# An antibody Fv against a Cuscuta pectinesterase inhibitor domain protein

The surface covered by this antibody Fv is a mostly helical face of a pectinesterase inhibitor domain-containing protein from Cuscuta. It is rich in small residues such as serine and glycine, with a cluster of aspartates in the helices and another aspartate in an adjoining loop.

Target sequence: MMIIFILFVASDPPLLVHSEKIIHPVLRGKKSTDNDGMGGDGGGNASLKKICEATEDAKLCVSTIFPLLKRRGGATTVQAVLEAGINASYELAKVGNAMAKKLAMGPTGGSEVKDCQGSFDDALYNINQTIEALKSQDVGTMNSMLSAVVSDMSDCDSSLAGNGSPLTNIGDKLANVTSICLGIVSQMEG

Starting Fv: VH: EVQLQQSGAELVRAGSSVKMSCKASGYTFTDYPMNWVKQRPGQGLEWIGYILPYNGRAKYNEKFKGKTTLTVDKSSSTAYMQLRSLTSEDSAVYFCARFSFSSKPEARSYWGQGTTLTVSS VL: DISMTQGTSSLSARLGDRVTISCRASQDIYNALNWYQQKPDGTVSLLIYYSSRLQSGVPSRFSGSGSGTDYSLTISTLEQEDIATYFCQQGLGMRYTFGGGTKLEIK

Computed backbone of the complex, before any changes:
Amino acid sequence: MMIIFILFVASDPPLLVHSEKIIHPVLRGKKSTDNDGMGGDGGGNASLKKICEATEDAKLCVSTIFPLLKRRGGATTVQAVLEAGINASYELAKVGNAMAKKLAMGPTGGSEVKDCQGSFDDALYNINQTIEALKSQDVGTMNSMLSAVVSDMSDCDSSLAGNGSPLTNIGDKLANVTSICLGIVSQMEG
Amino acid sequence: EVQLQQSGAELVRAGSSVKMSCKASGYTFTDYPMNWVKQRPGQGLEWIGYILPYNGRAKYNEKFKGKTTLTVDKSSSTAYMQLRSLTSEDSAVYFCARFSFSSKPEARSYWGQGTTLTVSS
Amino acid sequence: DISMTQGTSSLSARLGDRVTISCRASQDIYNALNWYQQKPDGTVSLLIYYSSRLQSGVPSRFSGSGSGTDYSLTISTLEQEDIATYFCQQGLGMRYTFGGGTKLEIK
Repeated sequence: MMIIFILFVASDPPLLVHSEKIIHPVLRGKKSTDNDGMGGDGGGNASLKKICEATEDAKLCVSTIFPLLKRRGGATTVQAVLEAGINASYELAKVGNAMAKKLAMGPTGGSEVKDCQGSFDDALYNINQTIEALKSQDVGTMNSMLSAVVSDMSDCDSSLAGNGSPLTNIGDKLANVTSICLGIVSQMEG
Repeated sequence: EVQLQQSGAELVRAGSSVKMSCKASGYTFTDYPMNWVKQRPGQGLEWIGYILPYNGRAKYNEKFKGKTTLTVDKSSSTAYMQLRSLTSEDSAVYFCARFSFSSKPEARSYWGQGTTLTVSS
Repeated sequence: DISMTQGTSSLSARLGDRVTISCRASQDIYNALNWYQQKPDGTVSLLIYYSSRLQSGVPSRFSGSGSGTDYSLTISTLEQEDIATYFCQQGLGMRYTFGGGTKLEIK
């Protein structure tokens, strides 16, 4: 218990700054962006707002996906929105994996951090399987693998056992964005 | 043709350990998780866990952590399950299985024939 | 974990009856649901995959339906060979759980 608390202090709050560098433009919108509804507020993409309304967190959905759709161009379809969401999940998993590797090599690199690194490795694998399933329109595989990513992050949280790690923050963000993707997959056939 | 061939029935003493096997054929063993399932007499099915043969990483149902260890031998396409500290509660039929939840018709789930474990006191 | 509840553990019906077995998930499982038949000899066979899709070689009297949290297996015309125990399984997140099973008997 005391060692765990010391690890939180020593594990370096600036790791959130590193996560922020990669996630910042997109996931800061998760906090109800101060410029508000991201893209959707300024009369942005009405199709995106409609698709996002059927997800668990419409505001996070819009703030995460809108910048990615702008870069892509073209029509805002359920598939385009889903591709953007899966890509955002993949980037979060890469950030989390890199963070876990760094922590595992440092003074706080106990078995719990190494187990959580394994969970991020599993998440990367599962997101790659989702990308392949999207190419073949395999909705069943997409649902199963995206849900496995959410479970992977729950496994990481359990391994950390409330130690207050920055990995928990990135894991929660990944789980939230992934859950949004599940809501979009449900719209693929209808 | 995909086949999962399990080892024969086991009669073991309480307090000991047992290791049973599941030999896979008809597909690329390393491409799919291998699952294990417990069924007590007259009761339902309980998922124990799975193992990924390509890297040996296993995931367990919380109920079975500490009771079970899953391993693979890639060269023989065989998955193993070890149960430790056996009690009468462990007397059951144990299945290996390859599950699929794909929406495509070519994806299938396959079950082994089951291994009966009887734990004597 | 996602719990799966089958409505009854035992069901008696006559030959030719229409039989429906229910399965409820504790949360949305996005059609990640399989139905299995376990014969008295212990053999387990897949009947329905992805909630409603009939496995090859399975008689057309079997059908699956449902979405979200509520799913059903229907046997349109019960036959003697359908004496078995029927299980649902959810596969979301690769953390599988099974319904408690419904033993089907001919009365």

All structures and outcomes here are computed predictions, and none has been confirmed by experiment. Residues are numbered sequentially along each chain, without an antibody numbering scheme. Each mutant is compared with the reference, meaning the best design so far, which at first is the starting Fv.

## The heavy-chain loops and the target's aspartates

We begin in CDR-H3 with heavy-chain S102->D. The serine forms a hydrogen bond with D138, the target's loop aspartate. This mutant is predicted to bind much more weakly, and the serine stays. No reliable bound arrangement emerges, so the reason has to be inferred: aspartate is larger than serine, cannot normally donate a hydrogen bond, and would bring its negative charge close to that of target D138.

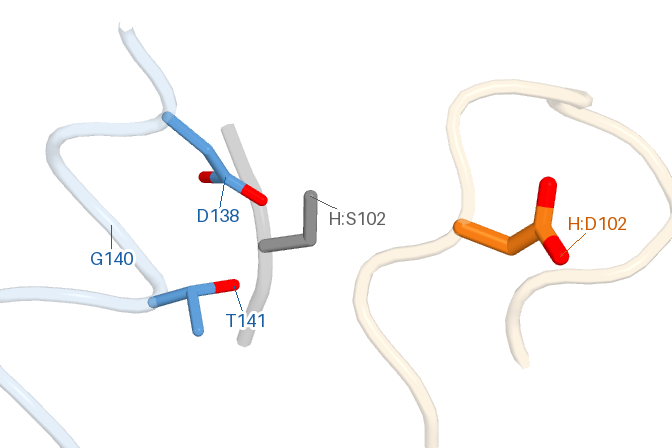
Heavy-chain S102->D laid onto the reference pose, with the old side chain in gray, the new one in orange and target D138, G140 and T141 in blue. In every panel, a dashed line is a polar contact in that particular model; some don't hold up in repeat predictions, and the text doesn't count them.

Heavy-chain R57->K exchanges one basic residue for another in CDR-H2, where the arginine rests against target G118 and forms a salt bridge with D122. Predicted binding is about the same, and the reference keeps arginine. The lysine pairs with target D121 instead. With acidic residues side by side on the target, a flexible positive side chain can probably use either partner to similar effect.

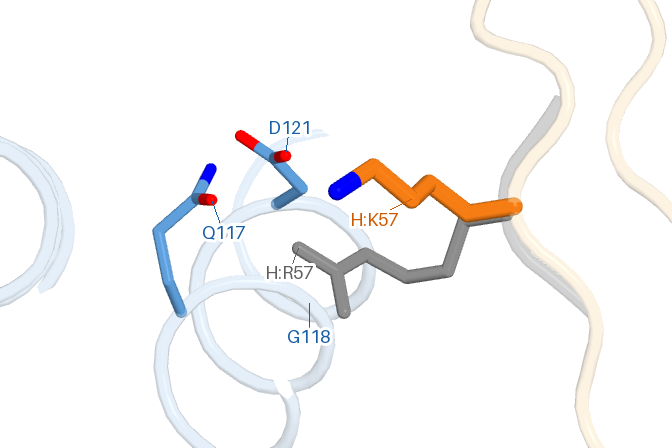
Heavy-chain R57->K near target Q117, G118 and D121, with the old binder laid onto the new pose.

Back in CDR-H3, consider heavy-chain S103->R. This serine hydrogen-bonds to target D138 through both its backbone and its side chain, and also to the backbone of target V139 and G140. Predicted affinity falls sharply, and the substitution is dropped. The mutant cannot be placed on the target with confidence. A positive charge might seem a natural partner for D138, but arginine is probably too long to reproduce the close hydrogen bonding of a small hydroxyl.

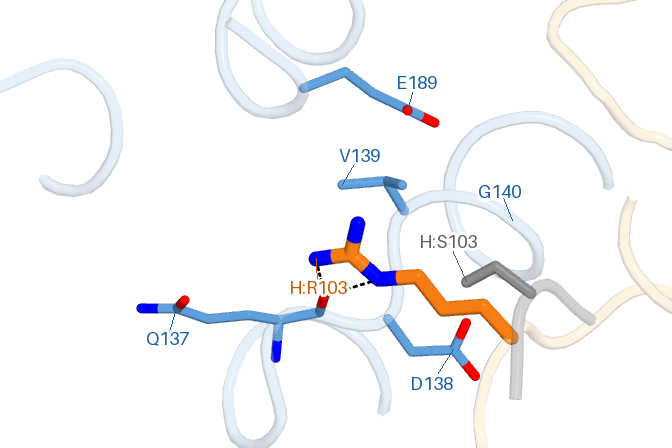
Heavy-chain S103->R with target Q137, D138, V139, G140 and E189.

Heavy-chain K104->S shortens the neighboring residue, a lysine that lies against target D138. The substitution is predicted to be tolerated, with no real gain, so the reference is unchanged. The serine only grazes D138. Since both the charge and most of the contact can go without a clear cost, the lysine side chain appears to contribute little.

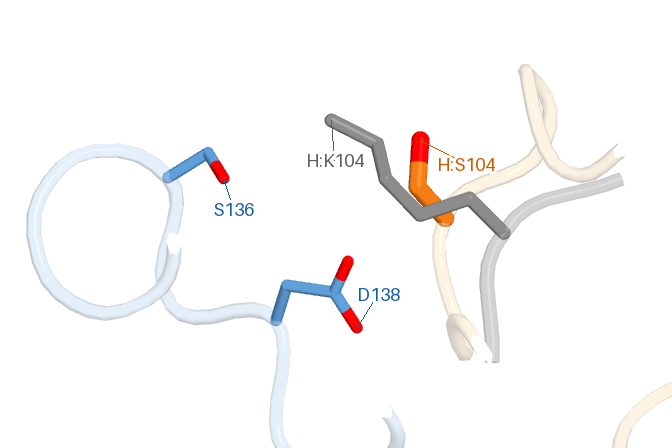
Heavy-chain K104->S beside target S136 and D138.

## The light-chain loops and the helical face

Light-chain G93->K adds a long, charged side chain to CDR-L3, where the glycine lightly brushes target S144, S147, A148 and S151. The mutant is a far poorer predicted binder and is set aside. Its complex is too uncertain for new contacts to be read. A likely explanation is that the loop runs so close to the helix that lysine has no room. Light contact at a glycine need not mean there is space to fill.

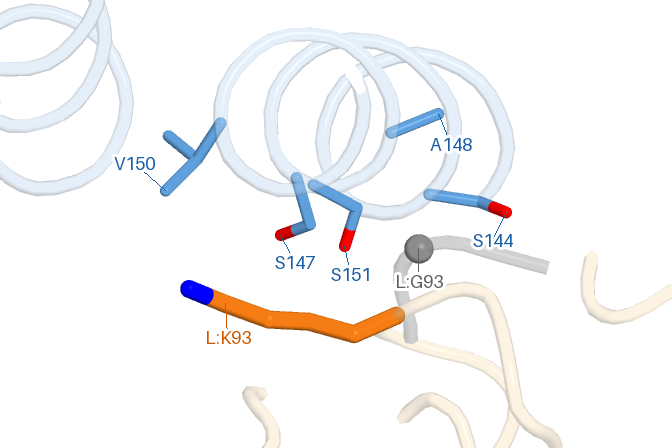
Light-chain G93->K laid onto the reference pose, with target S144, S147, A148, V150 and S151.

In CDR-L2, light-chain Y50->R replaces a tyrosine that sits against target G140. Predicted binding is much weaker, so tyrosine is retained. The prediction settles on no dependable complex. Glycine leaves the helix backbone exposed, and a flat aromatic ring plausibly covers such a surface better than a flexible, charged side chain does.

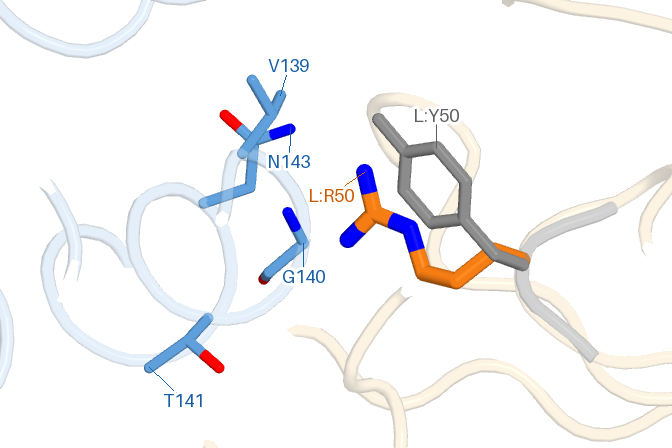
Light-chain Y50->R laid onto the reference pose, near target V139, G140, T141 and N143.

Light-chain Y50->W puts a larger ring at the same contact with target G140. Predicted affinity is essentially unchanged, and tyrosine remains in the reference. The tryptophan covers both V139 and G140 of the target, but the binder shifts, and the backbone of light-chain G91 loses its hydrogen bond to target S144. The gain and the loss may cancel. Taken with the arginine mutant, this suggests that the position suits an aromatic side chain.

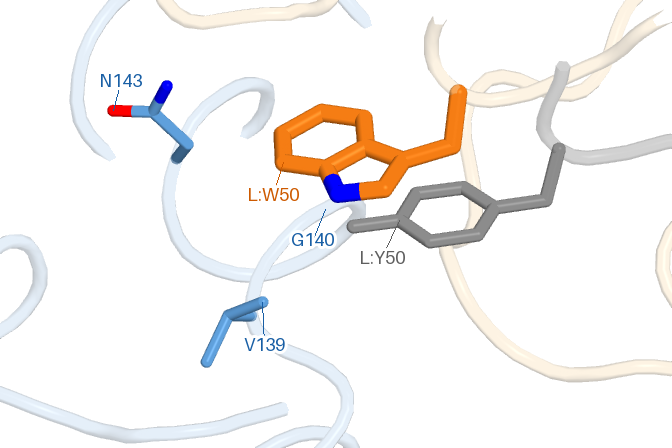
Light-chain Y50->W with target V139, G140 and N143.

Light-chain G91->R alters the CDR-L3 glycine whose backbone makes that hydrogen bond to target S144. The substitution is predicted to be severely damaging and is not carried forward. There is no trustworthy model of the bound mutant. Although any residue has a backbone, arginine may crowd the interface or disfavor a loop shape that glycine adopts easily.

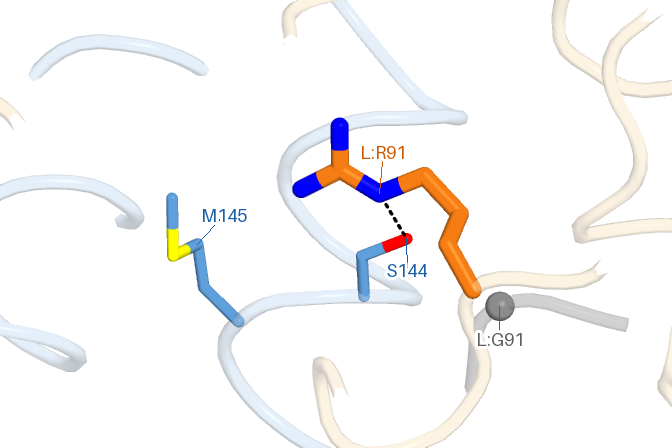
Light-chain G91->R with target S144 and M145.

## CDR-H2 and the middle of CDR-H3

Heavy-chain K59->N removes a positive charge from CDR-H2, where the lysine forms salt bridges with target D122, D152 and D155. Predicted binding holds roughly steady, and the reference keeps lysine. The asparagine hydrogen-bonds to D122. The salt bridges may be worth less than they appear, since attraction between charged groups is partly offset by the cost of removing their surrounding water.

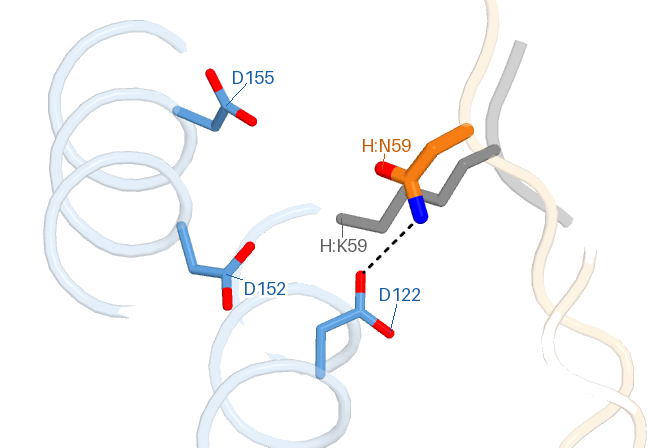
Heavy-chain K59->N with target D122, D152 and D155.

With heavy-chain S102->Y we return to a serine that hydrogen-bonds to target D138. This mutant is predicted to bind far more weakly and is discarded. Its position on the target is left unresolved. Tyrosine is neutral and has a hydroxyl, but carries it at the end of a large ring, which suggests that size matters here apart from charge.

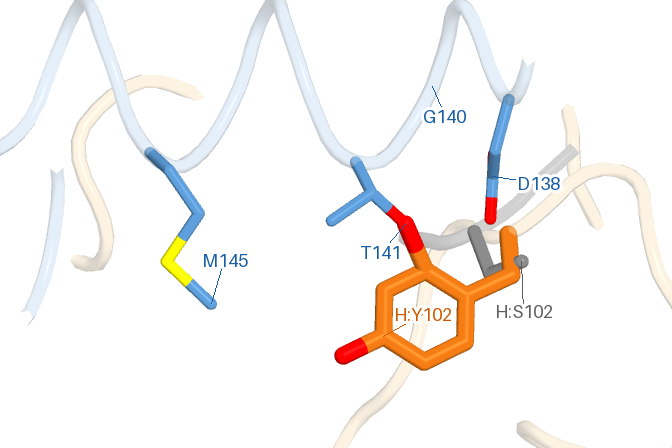
Heavy-chain S102->Y with target D138, G140, T141 and M145.

Heavy-chain N55->S changes a CDR-H2 residue that has no consistent contact with the target. Predicted affinity rises, and this mutant becomes the reference. The serine makes no lasting contact either, so the contacts do not explain the gain. An indirect effect on the shape of the loop is one possibility.

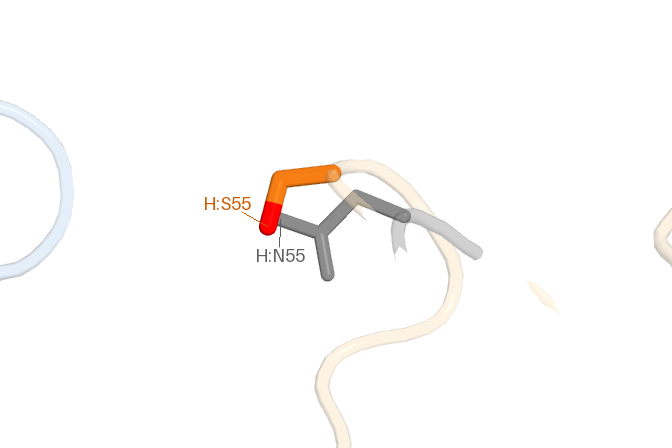
Heavy-chain N55->S, with no target residue close enough to be drawn.

On this background, heavy-chain F101->P replaces a CDR-H3 phenylalanine that only skims target G140, T141 and S144. The mutant is a better predicted binder, and the proline joins heavy-chain S55 in the reference. Proline nestles against target S144. Across the interface, the backbones of light-chain G93 and M94 gain hydrogen bonds to S144, while M94 gives up contact with target A148. Exchanging a bulky ring for a compact, rigid residue may steady CDR-H3 and let CDR-L3 settle against the helix.

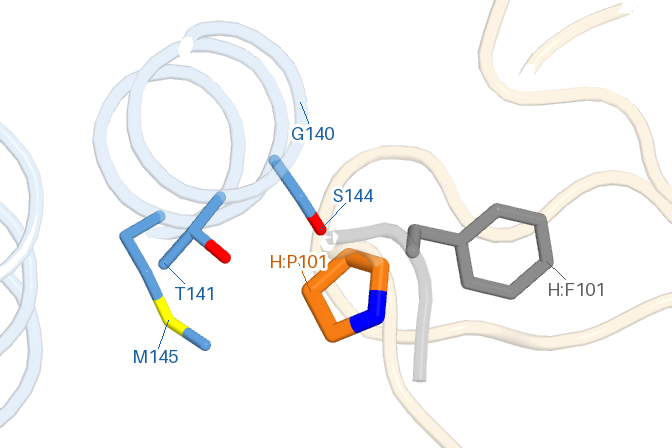
Heavy-chain F101->P with target G140, T141, S144 and M145.

Next to the new proline, heavy-chain S102->L puts a hydrophobic residue in place of the serine bonded to target D138. Predicted affinity falls steeply, and the reference stands. No credible binding geometry is found. Leucine's side chain cannot hydrogen-bond, and it would bring nonpolar bulk up to a carboxylate. Aspartate, tyrosine and leucine differ widely in chemistry, but all are larger than serine and none offers its short hydroxyl, which is probably why they fare alike.

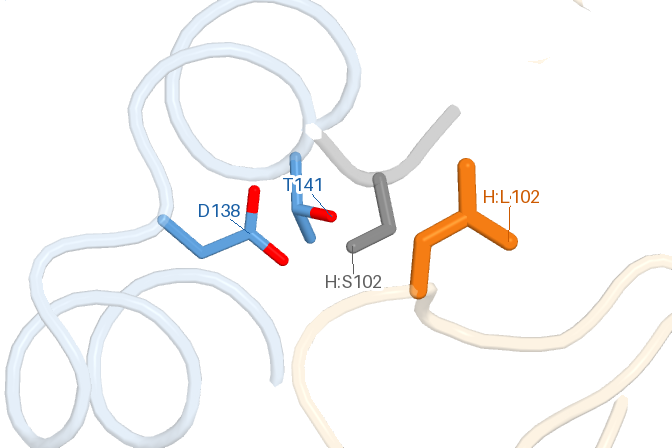
Heavy-chain S102->L beside target D138 and T141.

## CDR-L1 and the C-terminal side of CDR-H3

Light-chain Y30->R lies in CDR-L1, where the tyrosine of the current reference leans on target N143. The substitution is predicted to be advantageous and is added to the reference. Arginine stays against N143 and hydrogen-bonds to it through both backbone and side chain. It also lies along target L182, hydrogen-bonding to that residue's backbone and to target S186. Elsewhere, light-chain Y50 gains a hydrogen bond and close contact with target E189.

The likely advantage is that arginine combines length with a tip rich in hydrogen-bond donors, letting it span separate helical segments of the target. Its partners are uncharged, so no salt bridge is involved.

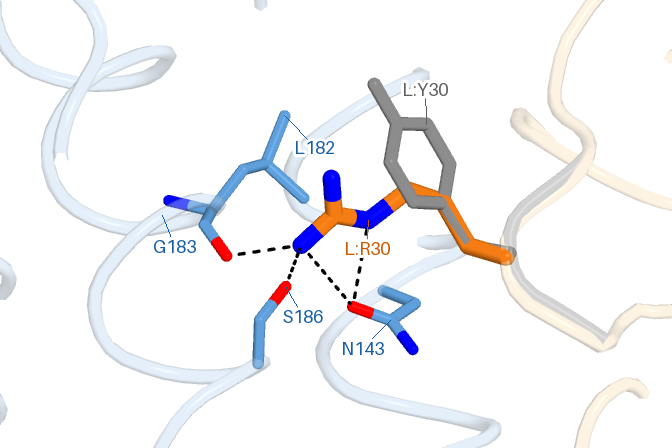
Light-chain Y30->R with target N143, L182, G183 and S186.

Heavy-chain K104->N revisits the lysine that rests on target D138. Predicted binding is neither clearly stronger nor weaker, and lysine is kept. Asparagine preserves the contact with D138 and adds a hydrogen bond to the backbone of target S136. That bond may simply replace one with water. As with serine, the identity of this side chain seems to matter little.

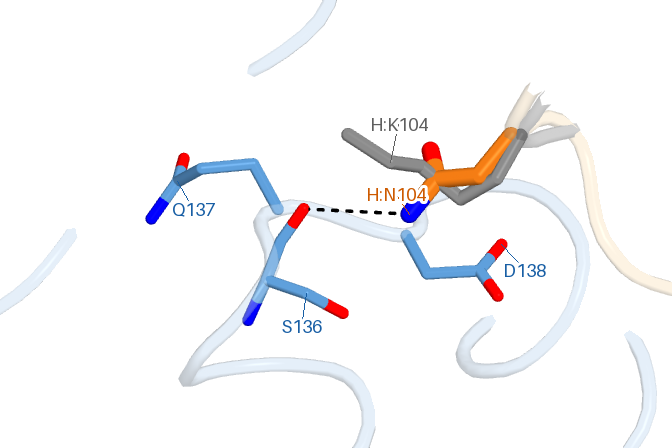
Heavy-chain K104->N with target S136, Q137 and D138.

Heavy-chain S109->T adds a methyl group to a CDR-H3 residue that has no stable contact with the target. Predicted affinity stays about level, and the substitution is not adopted. Threonine likewise makes no persistent contact, which fits the neutral result. Light-chain Y50 loses its packing against target E189, apparently at little cost.

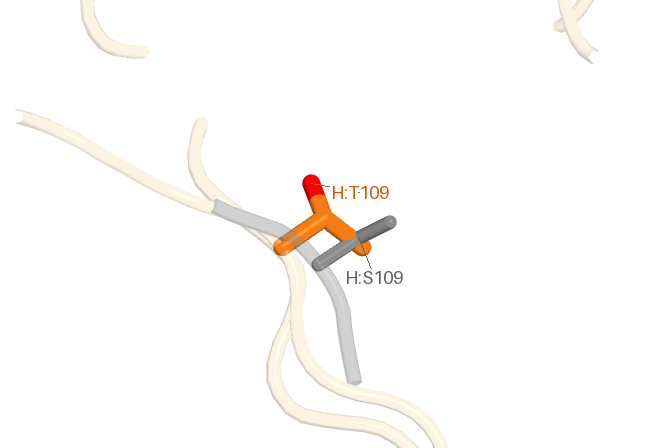
Heavy-chain S109->T, with no target residue near enough to be shown.

## The interface as a whole

The best design overall combines heavy-chain N55->S/F101->P with light-chain Y30->R. It is predicted to bind much more tightly than the starting Fv, and its interface is modelled with confidence.

Final Fv: VH: EVQLQQSGAELVRAGSSVKMSCKASGYTFTDYPMNWVKQRPGQGLEWIGYILPYSGRAKYNEKFKGKTTLTVDKSSSTAYMQLRSLTSEDSAVYFCARFSPSSKPEARSYWGQGTTLTVSS VL: DISMTQGTSSLSARLGDRVTISCRASQDIRNALNWYQQKPDGTVSLLIYYSSRLQSGVPSRFSGSGSGTDYSLTISTLEQEDIATYFCQQGLGMRYTFGGGTKLEIK

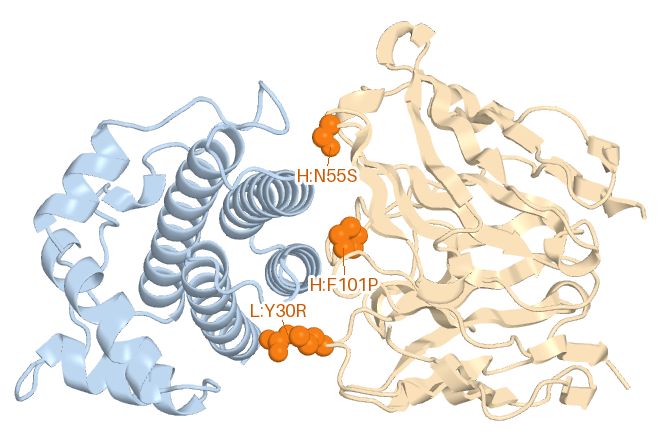
The whole final complex, with the target in pale blue, the binder in pale orange and the side chains that differ from the start as orange spheres.

The predictions favor a binder that meets the target from D138 to S147 with compact residues and backbone hydrogen bonds. Heavy-chain S102 and S103 supply short hydroxyls around target D138. Light-chain G91 and G93 bring their backbones to target S144, and proline is preferred to phenylalanine at heavy-chain position 101, against the same serine.

Larger side chains have their own places: an aromatic ring at light-chain position 50, over target G140, and arginine at light-chain position 30, reaching from target N143 to L182 and S186. Serine is favored over asparagine at heavy-chain position 55, for reasons the contacts leave open. Heavy-chain positions 57, 59 and 104 accept the polar or basic alternatives tried, without a predicted gain.

The predictions argue against bulky or acidic residues at heavy-chain position 102, and against long basic side chains at heavy-chain position 103 or light-chain positions 50, 91 and 93. Despite the aspartates on this face, added positive charge appears to be no substitute for a close fit.